Side-chain changes in an antibody Fv modelled against an HPF/RaiA family protein

The target is a bacterial ribosome-associated protein of the HPF/RaiA family. The site lies near its N-terminus and comprises the first few residues, a short stretch of strand, a loop and the helix that follows. All structures and changes in binding described here are computed, not measured.

Target sequence: MQSPLQVDFHGLDPSPAVSYRIERGISHLEKLFPRIIDARVVVEKSHRHQRKGMPYRVRIELNVPGERLVVGREPGLDPAHADVYVAIRDAFAAMERILQDYSRKMRGKVKAHASPVAVGEIARLFPYEGYGFLLTDDQREVYFDANAVLNGNFDHLEVGVRVKFCEELGEKGPQASTVYA

Starting Fv: VH: DVQLQESGPSLVKPSQTLSLTCSVTGDSSTDGPVSWIRKFPGNRLEYMGYVFHHGLTSYNPSLKSRISITRDTSKNQYYLDLNSVTTEDTATYYCANFFLQYWGQGTLVTVSA VL: DIVLTQSPATLSVTPGNSVSLSCRASQSVGKDLHWYQQKSHESPRLLIKAASTLASGIPSRFSGSGSGTDFTLSINSVETEDFGMYFCQQTKTNNSTFGGGTKLEIK

Binder residues are marked HC (heavy chain) or LC (light chain) and numbered sequentially along each chain, without an antibody numbering scheme. Each variant is made from, and compared with, the best design so far, called the incumbent.

1. For this binder, HC F52L with HC F98W is predicted to hinder binding. In CDR-H2, HC Phe52 lies against Ser19, Tyr20 and Glu23 of the target helix, whereas leucine no longer reaches Tyr20. In CDR-H3, tryptophan keeps the contacts of HC Phe98 with target Pro16 and Tyr20. The lost aromatic contact is a plausible cause, although the larger tryptophan may also fit poorly. Neither change is kept.

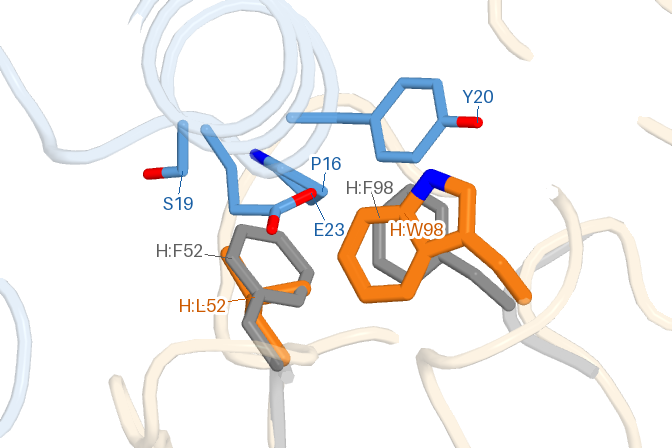
HC F52L and F98W beside target Pro16, Ser19, Tyr20 and Glu23, with old side chains in gray, new ones in orange and target residues in blue. These views use one predicted model apiece and draw its polar contacts as dashes; a bond that most other predictions lack is treated as absent in the text.

2. The predicted effect of HC G55S with HC L56I, judged against the incumbent, is a large reduction in binding. HC Gly55 only grazes target Pro4, while serine rests against it. Isoleucine retains the contact of HC Leu56 with target Val7 and adds target Leu5. These gains do not explain the result, though a β-branched residue or the loss of glycine could strain CDR-H2. Both changes are dropped.

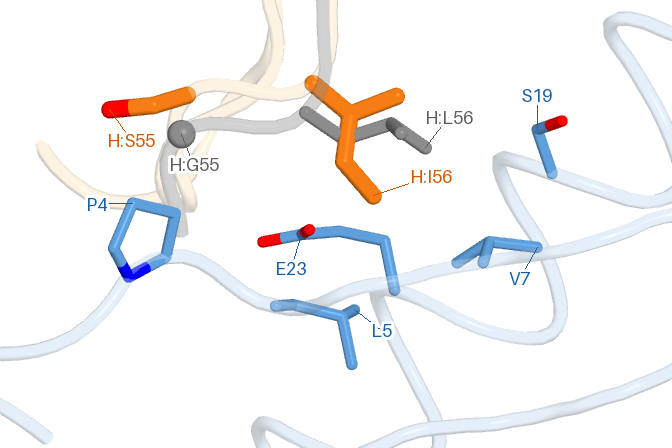
HC L56I and G55S with target Pro4, Leu5, Val7, Ser19 and Glu23.

3. With HC L100Q and LC N94D, the binder is predicted to hold the target more firmly. Neither leucine nor glutamine at HC 100 makes lasting contact with the target. In CDR-L3, aspartate keeps the packing of LC Asn94 on target Pro14 and adds a backbone-to-backbone hydrogen bond with it, while LC Thr93 now meets target Asp13. This suggests better seating on the target loop, but the contribution of each change is unresolved. The variant becomes the incumbent.

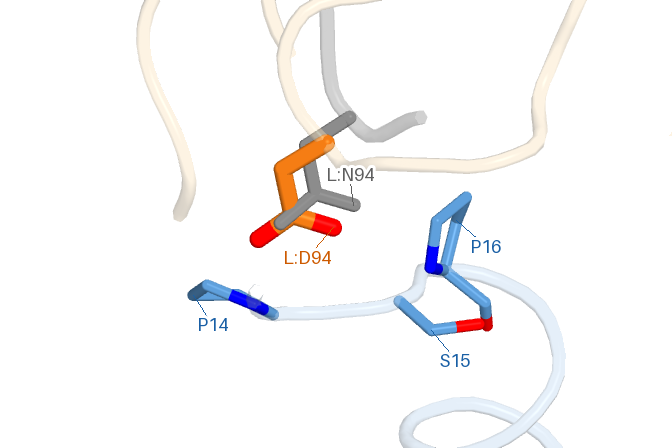
LC N94D with target Pro14, Ser15 and Pro16.

4. The variant carrying HC Y50T and HC G55V is predicted to bind far worse. In the incumbent, HC Tyr50 sits against target Pro16 and HC Gly55 skims target Pro4. The variant cannot be placed on the target with confidence, so its contacts are unknown. Removing an aromatic ring from the proline or forcing valine into the loop could each be responsible. The incumbent stands.

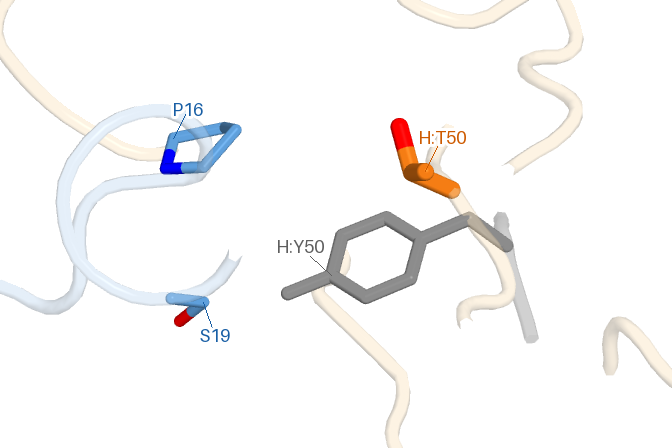
HC Y50T with target Pro16 and Ser19.

5. For this binder, HC G55K with LC T91V is predicted to be roughly binding-neutral. Lysine turns the marginal contact with target Pro4 into packing and forms a hydrogen bond to the backbone of target Gln2. Valine at LC 91, like threonine, only brushes target Pro16. The added contacts bring no net benefit, but the result suggests that HC 55 need not be glycine. Neither change is carried forward.

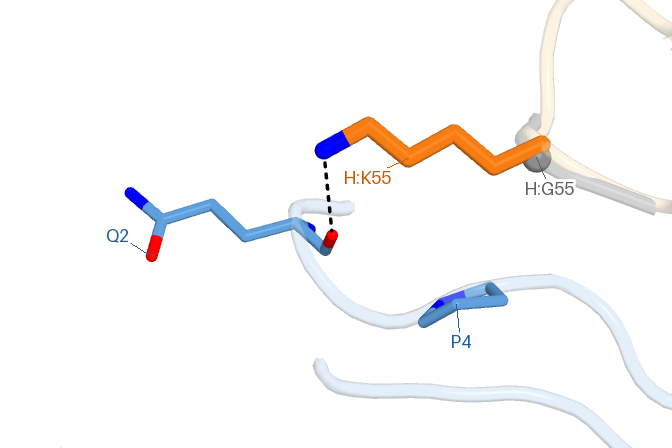
HC G55K with target Gln2 and Pro4.

6. The computed effect of HC H54L with LC T91S is an improvement in binding. HC His54 contacts target Met1, Leu5, Glu23, Ile26 and Ser27, and its side chain hydrogen-bonds to Glu23 and Glu30. Leucine gives up those side-chain bonds and the Ser27 contact, but keeps the other packing and the bonds from its backbone to the Leu5 backbone and to Glu23. LC 91 remains at the fringe of target Pro16. A nonpolar side chain probably suits the patch formed by target Met1, Leu5 and Ile26, although the serine may contribute. Both changes enter the incumbent.

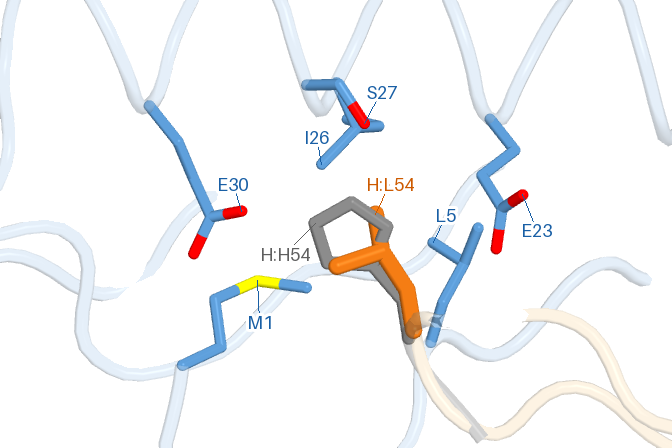
HC H54L with target Met1, Leu5, Glu23, Ile26, Ser27 and Glu30.

7. With HC F98L alone, the modelled binder holds the target more firmly. Phenylalanine lies on target Pro16 and Tyr20, whereas leucine has no persistent target contact. However, HC Asp31 in CDR-H1 now packs against and hydrogen-bonds to Tyr20, and HC Phe99 gains Pro16. The smaller side chain appears to let other residues settle onto the helix, which is consistent with the poorer result when tryptophan is present in variant 1. The change is kept.

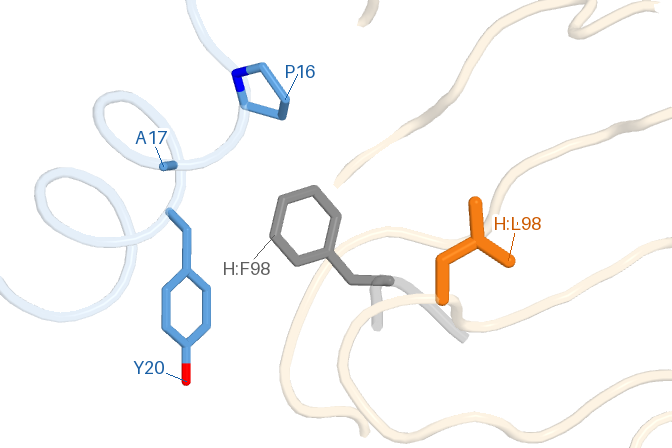
HC F98L with target Pro16, Ala17 and Tyr20.

8. The HC D31E variant is expected to bind about as well as the incumbent. Glutamate reproduces both the hydrogen bond and the packing of aspartate with target Tyr20, so either carboxylate seems able to serve the tyrosine hydroxyl. HC Leu54 loses contact with target Met1 at no evident cost. Aspartate is retained.

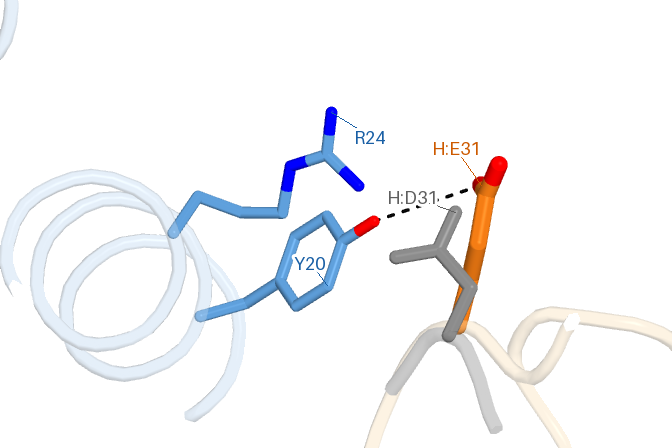
HC D31E with target Tyr20 and Arg24.

9. For this binder, HC L54Y is predicted to hinder binding severely. Leucine fits among target Met1, Leu5, Glu23 and Ile26, with its backbone bonded to Leu5 and Glu23, whereas the tyrosine variant yields no reliable binding pose. A space that accepts histidine and leucine is probably too small for the phenol ring. Leucine stays.

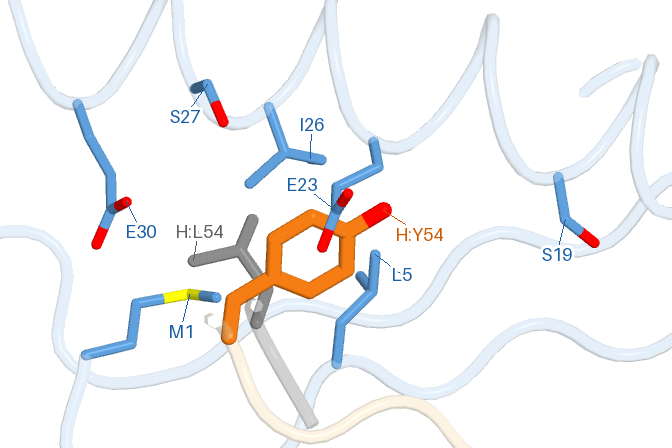
HC L54Y laid onto the earlier design's pose, with target Met1, Leu5, Ser19, Glu23, Ile26, Ser27 and Glu30.

10. The effect of HC L54I, judged against the incumbent, is a large predicted reduction in binding. Isoleucine still touches target Leu5, Glu23 and Ile26 and keeps the backbone pairing with Leu5. It loses target Met1, and the backbones of both HC 54 and HC His53 lose their hydrogen bonds to Glu23. Because the Met1 contact also disappears in variant 8 without penalty, these bonds are the likelier cause. Branching at the β-carbon may displace the loop, so hydrophobicity alone seems insufficient. The change is discarded.

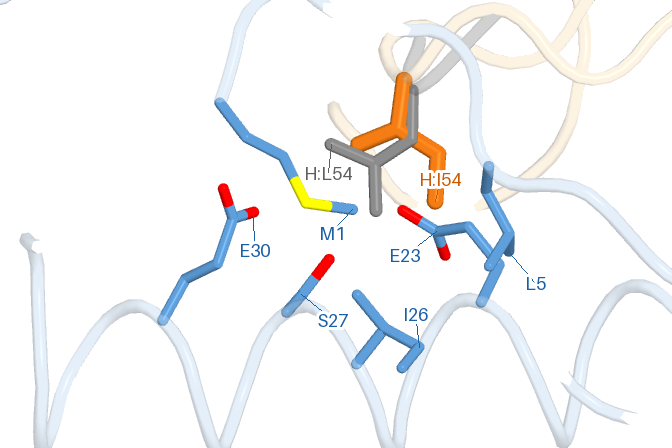
HC L54I with target Met1, Leu5, Glu23, Ile26, Ser27 and Glu30.

11. With HC T30R, the binder is predicted to hold the target about as firmly. Neither threonine nor arginine at this CDR-H1 position engages the target consistently, so the added charge presumably finds no partner. LC Asp94 loses its packing on target Ser15 without apparent consequence. The incumbent is unchanged.

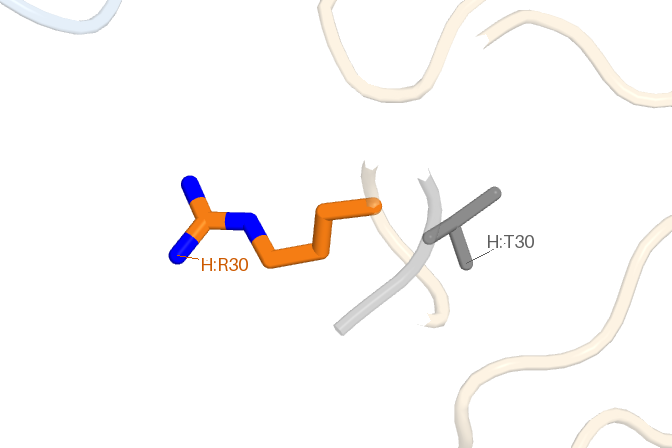
HC T30R, with no target residue close enough to be drawn.

12. The variant combining HC D31M and LC D94G is predicted to bind worse. Methionine loses the hydrogen bond of HC Asp31 to target Tyr20 and scarcely reaches that residue. Glycine preserves the backbone bond to target Pro14 but not the packing of LC Asp94 on Pro14 and Ser15. Elsewhere, HC Thr30 gains a backbone hydrogen bond to target Tyr20 and contact with target Arg24, and HC Tyr50 meets target Pro16. These gains apparently fail to offset the loss of one or both aspartates, which are retained.

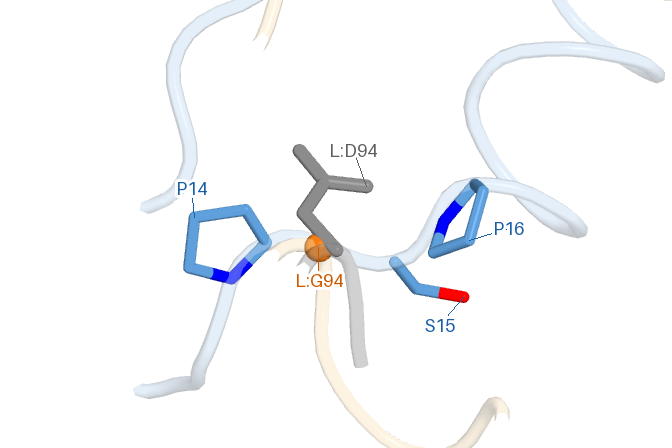
LC D94G with target Pro14, Ser15 and Pro16.

13. For this binder, HC S29I with HC T30R is computed to be approximately binding-neutral. Neither position has a stable target contact before or after, and HC Leu54 again loses target Met1. This part of CDR-H1 appears to tolerate both a hydrophobic and a charged replacement. Neither is adopted.

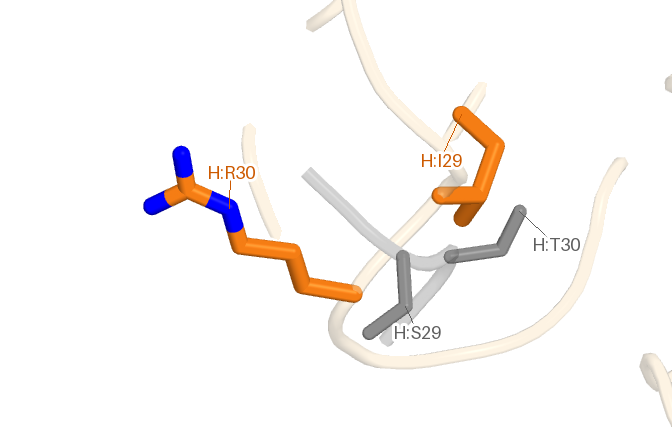
HC T30R and S29I, with no target residue near enough to be shown.

14. The predicted effect of HC G55D with LC D94N is a large reduction in binding. The binder adopts a different pose, in which HC 55 loses its slight contact with target Pro4 and Glu23, and LC 94 leaves target Pro14 and Ser15 for Arg24. Asparagine is compatible with the original pose in the starting design, so repulsion between the new aspartate and Glu23 is a plausible trigger, though it is not tested alone. Both changes are rejected.

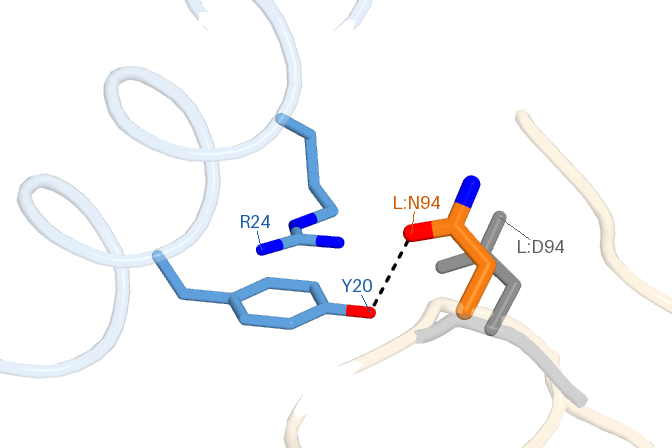
LC D94N with target Tyr20 and Arg24, the old binder laid onto the new pose.

The best design overall is variant 7, which carries HC H54L, F98L and L100Q with LC T91S and N94D. It is predicted to bind far better than the starting Fv, and its interface is modelled with confidence.

Final Fv: VH: DVQLQESGPSLVKPSQTLSLTCSVTGDSSTDGPVSWIRKFPGNRLEYMGYVFHLGLTSYNPSLKSRISITRDTSKNQYYLDLNSVTTEDTATYYCANLFQQYWGQGTLVTVSA VL: DIVLTQSPATLSVTPGNSVSLSCRASQSVGKDLHWYQQKSHESPRLLIKAASTLASGIPSRFSGSGSGTDFTLSINSVETEDFGMYFCQQSKTDNSTFGGGTKLEIK

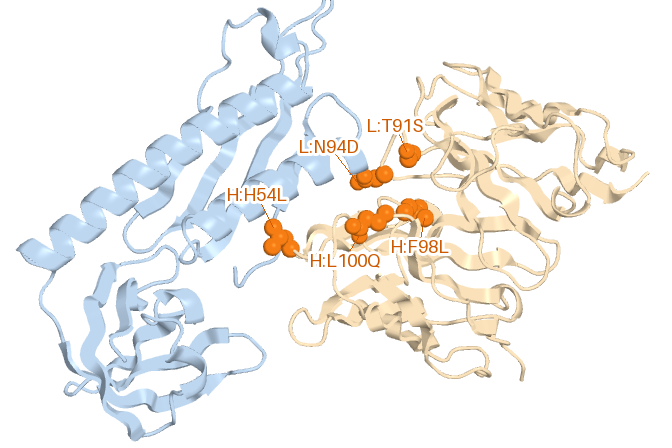
The whole final complex, with the target in pale blue, the binder in pale orange and side chains that differ from the start as orange spheres.

The predictions favor a binder anchored by CDR-H2 between the target's N-terminal segment and helix. Leucine is preferred at HC 54, against target Leu5 and Ile26, with backbone hydrogen bonds from HC 54 to Leu5 and from HC 53 and 54 to Glu23; HC Leu56 covers nearby Val7. Around target Tyr20, the favored arrangement has phenylalanines at HC 52 and 99, a carboxylate at HC 31, and leucine in place of an aromatic ring at HC 98. At the target loop, it has aspartate at LC 94, packed and backbone-bonded to Pro14, with LC Thr93 against Asp13. HC 29 and 30 appear permissive.

The clearest changes to avoid are tyrosine and isoleucine at HC 54. Serine, valine and aspartate at HC 55, threonine at HC 50, leucine at HC 52, isoleucine at HC 56, tryptophan at HC 98, methionine at HC 31 and glycine at LC 94 also warrant caution, though each is seen only alongside another change. Across the series, the predictions favor a good fit of the loop backbones over simply adding side-chain contacts.